# Designing a helical minibinder against a cation:proton antiporter regulatory subunit

A binder at this site had to cover a nonpolar surface of β-strands while accommodating the loops and charged side chains around it. The target was a cation:proton antiporter regulatory subunit from Actinomycetota, possibly one domain of the full protein, and the binder was a two-helix protein of 64 residues.

Target sequence: MTEIHETELPGVGVLQEFDTVGGSRVGVLTTRAGRRELLFYDDEDPDSCRAMVHLDPEDGLVLADLLGGTHVVDAAASLQRLEGLAIDWLTVHRSSALAGSTIGDAGVRQGTGASIVAIIRGSSTNAAPGPADRLEVGDVVVAVGTPEAVERLTALVESG

Starting binder: MSEEERLYRRLYRLSAELIEAAMEWREVKESPSDEEDEERLEELKEIIKELIEEILEIMDQLGL

All structures and changes in binding described here were computed from predicted interfaces, and none was measured.

Initially, the binder's first helix placed Leu18, Ile19 and Ala22 against target Ile87, Ala118 and Trp89, respectively. Its second helix met target Leu85 and Val144 and formed salt bridges with Glu83 and Arg109. Each trial was compared with the parent sequence, meaning the best design up to that point.

## Trial 1: W25F

W25F ranked worse than the starting design. Binder Trp25, in the first helix, had rested against target Ser78 and Leu79, whereas the phenylalanine variant could not be placed reliably. The smaller ring may have covered this patch less well, and tryptophan was retained.

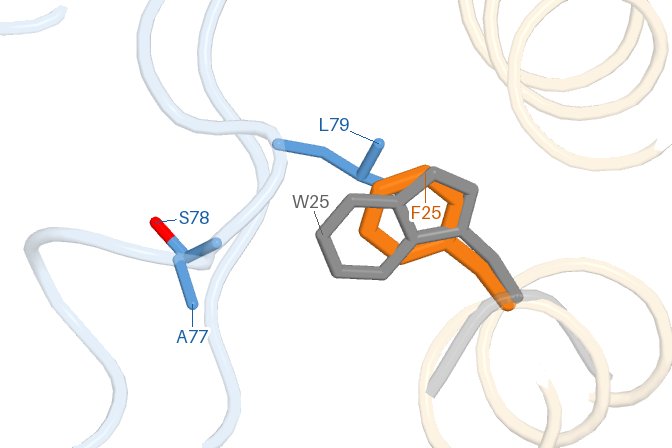
W25F, overlaid on the parent's pose near target Ser78 and Leu79, with the old side chain gray, the new one orange and target residues blue. Dashes in these pictures mark polar contacts in a single prediction; the text counts only contacts that most of the models share.

## Trial 2: Y8W

Y8W improved predicted binding. Tyr8, early in the binder's first helix, had made no consistent contact, while tryptophan grazed the target loop at Ala128, Pro129 and Gly130. The larger indole probably reached a surface where small side chains left the backbone accessible. This variant became the parent sequence.

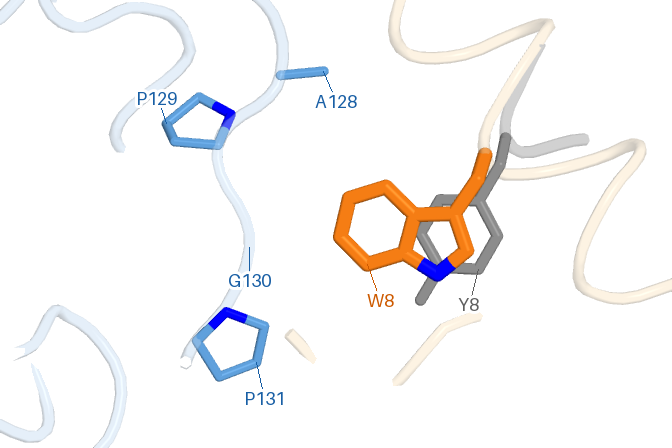
Y8W beside target Ala128, Pro129, Gly130 and Pro131.

## Trial 3: D60Q

Predicted affinity fell sharply with D60Q. Asp60, late in the binder's second helix, had formed a salt bridge with target Arg109. Glutamine could offer hydrogen bonds but no negative charge, and the binding mode became uncertain, suggesting that the ion pair anchored this end of the helix.

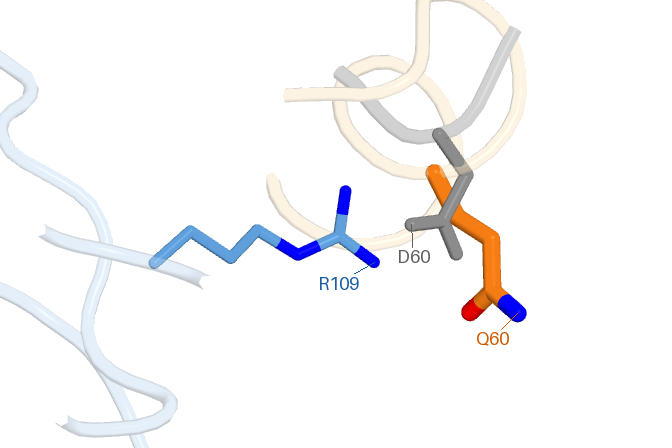
D60Q beside target Arg109.

## Trial 4: W8F

W8F scored far below the parent sequence. The indole's light contact with the target's Ala128–Gly130 loop gave way to a complex with no dependable orientation. Shorter reach may have contributed, but it did not explain so large a loss, since the similarly sized tyrosine had supported the original interface.

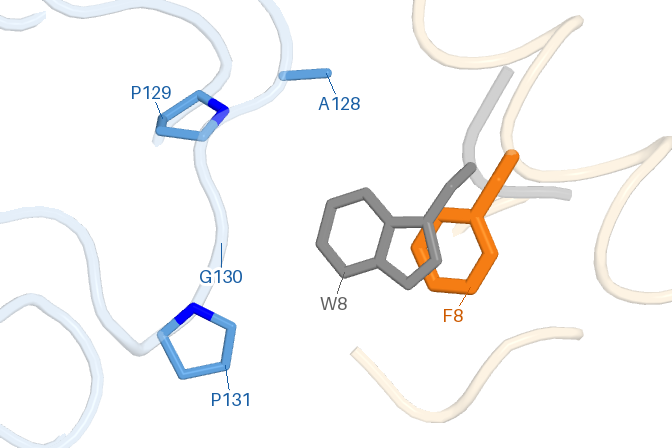
W8F beside target Ala128, Pro129, Gly130 and Pro131.

## Trial 5: Y12E

Y12E left predicted binding essentially unchanged. In the first helix, binder Tyr12 had packed against target Ala127; glutamate only brushed Ala127 and Ala128. Binder Lys49 also lost its packing against target Glu83. The aromatic ring apparently contributed little, but with no gain the parent kept tyrosine.

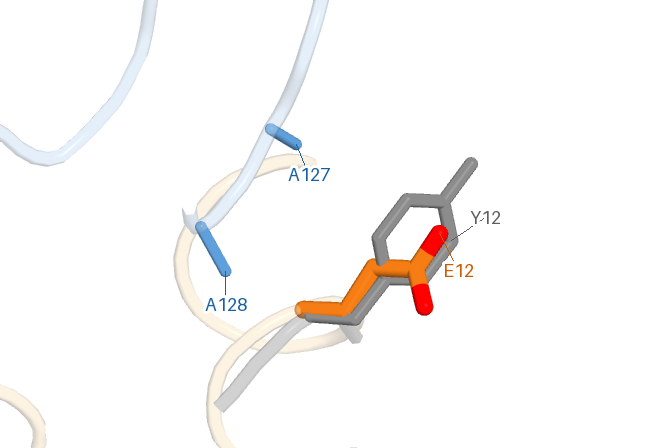
Y12E beside target Ala127 and Ala128.

## Trial 6: S15N

The modelled interface deteriorated greatly with S15N. Binder Ser15, midway along the first helix, had lightly touched target Val117, Ala127 and Ala128, and with asparagine no convincing arrangement emerged. A bulkier polar group may have been hard to fit against these nonpolar neighbors.

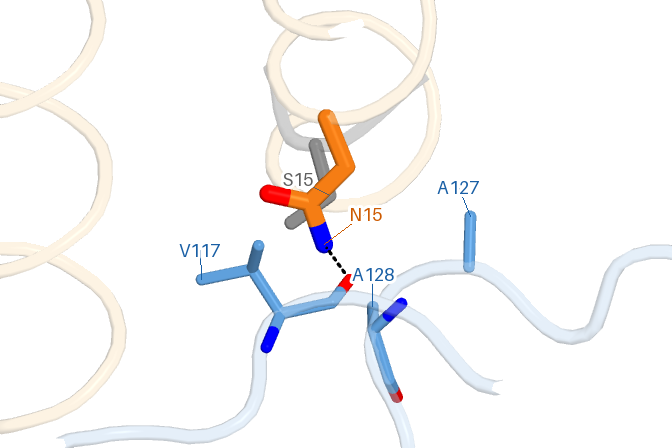
S15N beside target Val117, Ala127 and Ala128.

## Trial 7: S15Q+E30D+L56S

S15Q+E30D+L56S ranked worse, and the binder adopted a different pose. Gln15 left the serine's neighbors and grazed target Trp89. Binder Glu30 had lain against target His71, whereas Asp30 paired with Arg109. In the second helix, Leu56 had skimmed target Arg109, Ser115 and Val144, while Ser56 lay lightly against Trp89 and Ile120. The shift was consistent with crowding at position 15, although no single substitution could be blamed.

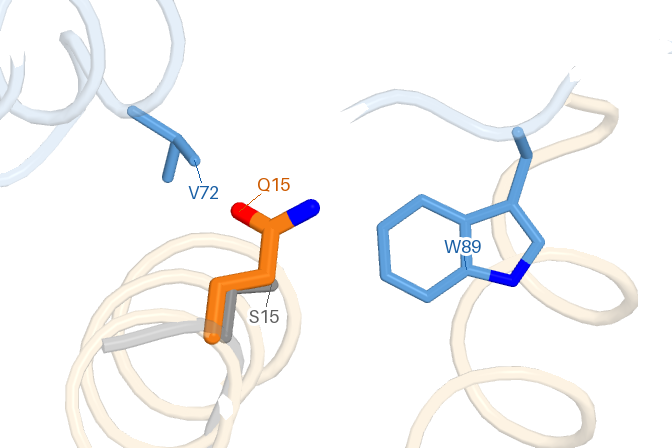
S15Q near target Val72 and Trp89, with the old binder overlaid on the new pose.

## Trial 8: L64D

L64D ranked about level with the parent sequence. The binder's terminal residue kept its backbone hydrogen bond to target Arg109 but lost the leucine's packing on Pro131. Elsewhere, binder Tyr12 and Arg26 gained packing against target Ala128 and Trp89, respectively. A bond through the backbone plausibly allowed such different side chains, and leucine stayed.

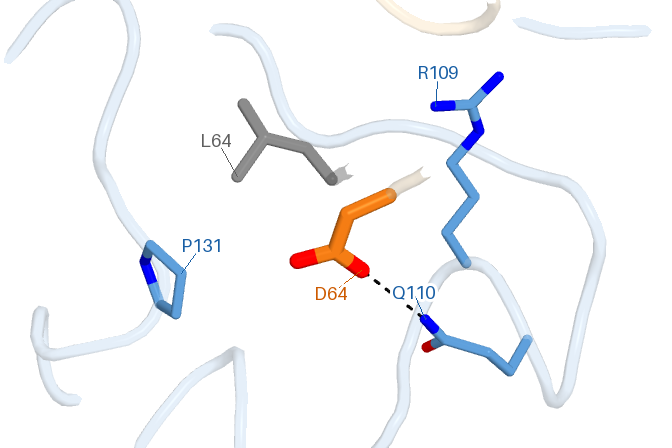
L64D beside target Arg109, Gln110 and Pro131.

## Trial 9: K45W

K45W reduced predicted binding. Lys45, in the binder's second helix, had lain against target Leu82, while tryptophan spread over Leu79, Gln80 and Leu85. Binder Trp25 exchanged target Ser78 for Ala76, Lys29 also reached Ala76, and Arg26 settled against Trp89. The added packing evidently did not compensate, perhaps because the ring disturbed the local fit or removed a positive charge near target Glu83.

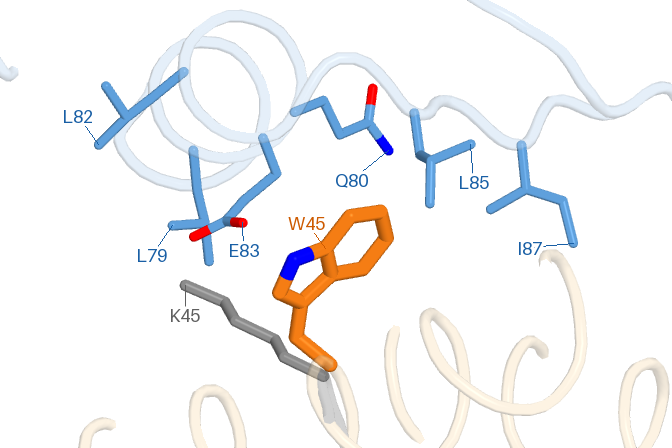
K45W among target Leu79, Gln80, Leu82, Glu83 and Leu85.

## Trial 10: D60Y

D60Y ranked far worse. Tyrosine removed the binder carboxylate that had paired with target Arg109, and the complex could no longer be modelled with confidence. Aromatic rings can stack against arginine, but the similar results with tyrosine and glutamine pointed to a need for negative charge.

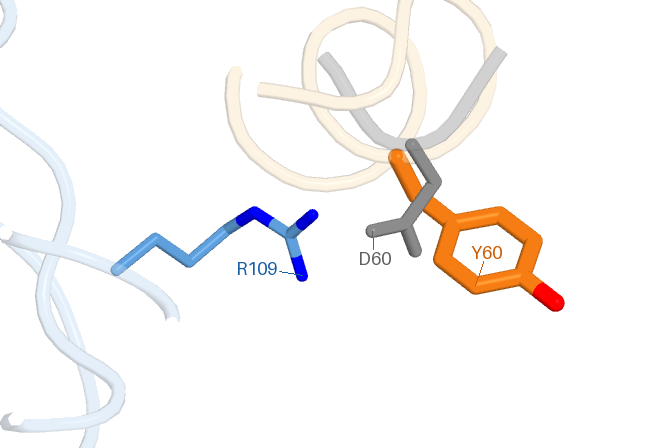
D60Y beside target Arg109.

## Trial 11: E30D+K45Y+I52R

With E30D+K45Y+I52R, predicted affinity decreased steeply. Binder Glu30 had contacted target His71, Lys45 had met Leu82, and Ile52, central in the second helix, had packed against Leu85 and Val144. The variant's placement was unresolved. Putting arginine against that nonpolar pair was a plausible cause, though its effect was not isolated.

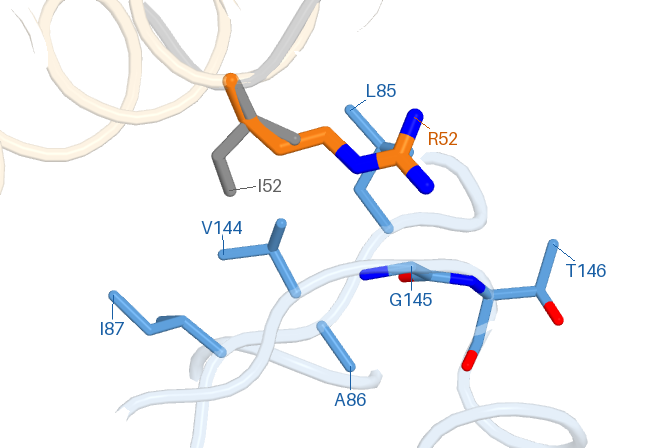
I52R, overlaid on the parent's pose near target Leu85, Ile87 and Val144.

## Trial 12: I19L+I52M

I19L+I52M scored below the parent sequence. Binder Ile19 had fitted against target Ala118, and Ile52 against Leu85 and Val144, but the variant yielded no trustworthy binding geometry. Both replacements were hydrophobic, so isoleucine's β-branched shape may have mattered at one or both positions.

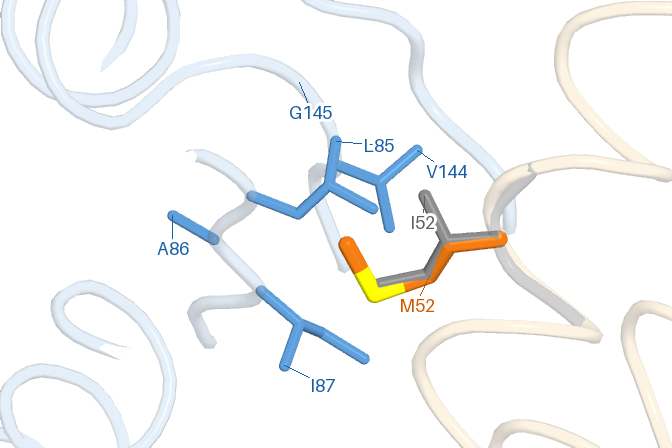
I52M, overlaid on the parent's pose near target Leu85, Ile87 and Val144.

## Trial 13: L11Q+I48V+I52E

L11Q+I48V+I52E strongly reduced predicted binding. It altered the binder's nonpolar contacts at Leu11 with target Ala128, Ile48 with Leu79, and Ile52 with Leu85 and Val144, leaving the docking uncertain. Burying a carboxylate at position 52 would be costly, but the polar Gln11 or shorter Val48 could also have contributed.

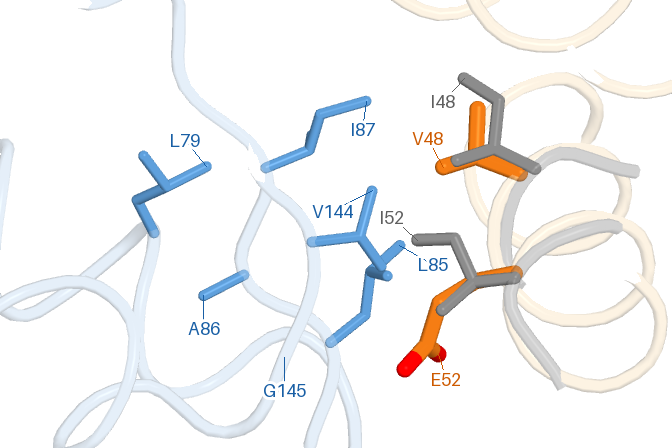
I52E and I48V near target Leu79, Leu85, Ile87 and Val144.

## Trial 14: E30R+L64V

E30R+L64V ranked better and became the parent sequence. Binder Arg30 lost the glutamate's contact with target His71 and found no regular partner. Val64 preserved the backbone hydrogen bond to target Arg109, without the leucine's packing on Pro131. These contacts did not explain the gain. Reversing a charge near the acidic target may have helped, but neither substitution was tested alone.

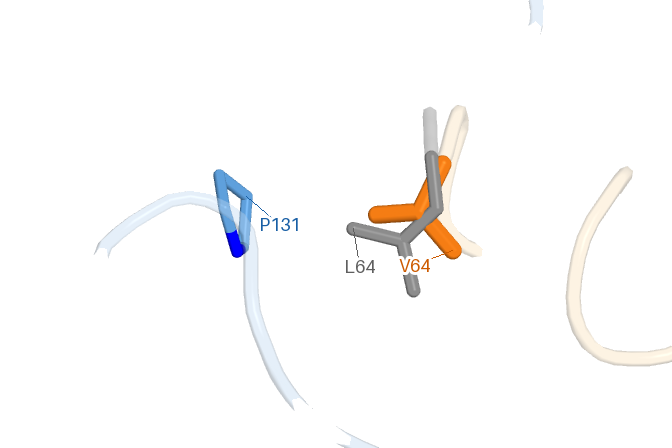
L64V beside target Pro131.

## Trial 15: L56K

L56K scored far below its parent. Binder Leu56 had by then packed against target Val144, and the lysine variant lacked a well-defined position on the target. An ammonium group probably suited neither that nonpolar surface nor the nearby positive charge of target Arg109.

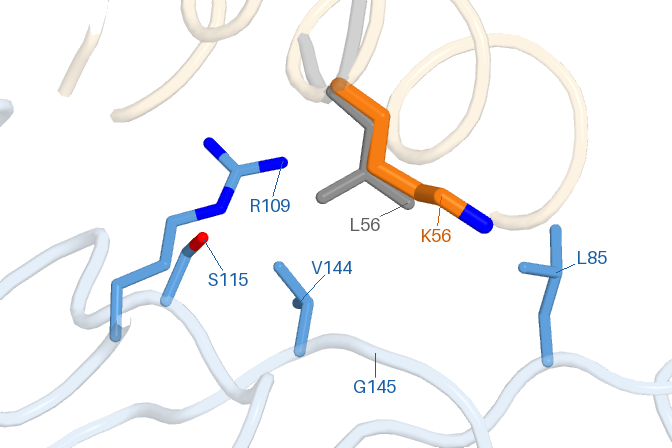
L56K, overlaid on the parent's pose near target Leu85, Arg109, Ser115 and Val144.

## Trial 16: M23K+W25R+R26G

M23K+W25R+R26G greatly increased predicted affinity and was carried forward. In the binder's first helix, Met23 had lacked a stable contact, whereas Lys23 grazed target Asp74, Ala76 and Trp89. Arg25 traded the tryptophan's contacts with target Ser78 and Leu79 for packing and a hydrogen bond with Gln80. Arg26 had brushed target Trp89, while Gly26 lightly met Ala76 and Gln80.

Binder Ala22 gained a backbone hydrogen bond to target Gln80, and Arg30 packed against Ala75, although Glu27 approached the like-charged Asp74. Packing was lost between binder Ser15, Ile52 and Glu53 and target Ala128, Ile87 and Leu85, respectively. Glycine may have made room for Gln80, with arginine supplying a polar partner, but the credit belonged to the set.

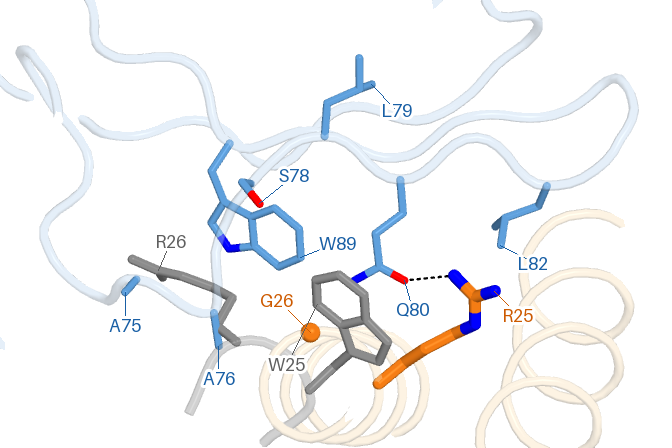
W25R and R26G near target Ala75, Ala76, Leu79, Gln80 and Trp89.

## Trial 17: A22N+E27R+I48A

The modelled interface deteriorated severely with A22N+E27R+I48A. Binder Asn22 still packed against target Trp89 and reached Ala76, but the backbone hydrogen bond to Gln80 disappeared. Arg27 removed the like-charge pairing with target Asp74 yet lost contact with Ala76, and Ala48 only skimmed Leu82, where isoleucine had packed.

Binder Arg30 moved from target Ala75 to Val73, while Lys45 lost its salt bridge with Glu83 and Lys49 its packing on Leu85. Together, these losses probably outweighed any relief of repulsion.

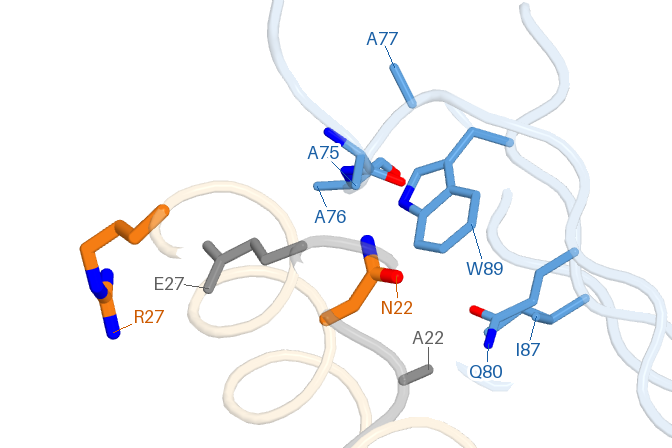
A22N and E27R near target Ala76, Gln80, Ile87 and Trp89.

## What the predictions favored

The best design came from trial 16 and combined Y8W+M23K+W25R+R26G+E30R+L64V. It ranked far better than the start, with a confidently predicted interface.

Final binder: MSEEERLWRRLYRLSAELIEAAKERGEVKRSPSDEEDEERLEELKEIIKELIEEILEIMDQLGV

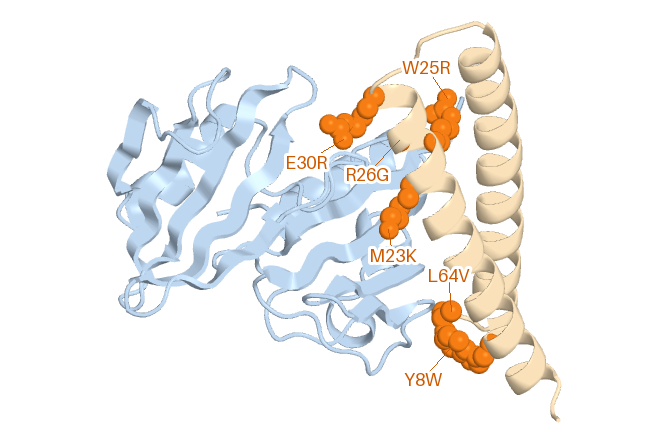
The final complex, with the target pale blue, the binder pale orange and side chains that differ from the start shown as orange spheres.

The predictions favored a nonpolar center, with binder Leu11, Leu18, Ile19, Ile48, Ile52 and Leu56 retained, although Leu18 was never varied and most others changed only in combination. Single substitutions supported tryptophan at position 8 against the target's Gly130 loop, a small residue at 15, and aspartate at 60 opposite target Arg109.

Around target Gln80, the preferred arrangement combined binder Ala22, Lys23, Arg25 and Gly26, while Lys45 and Lys49 paired with target Glu83. Positions 12 and 64 were more tolerant, the latter bonding through its backbone. The changes to avoid, by these predictions, were neutralizing position 60, enlarging 15, placing a bulky ring at 45, and introducing charge at 52 or 56 against the target's hydrophobic surface.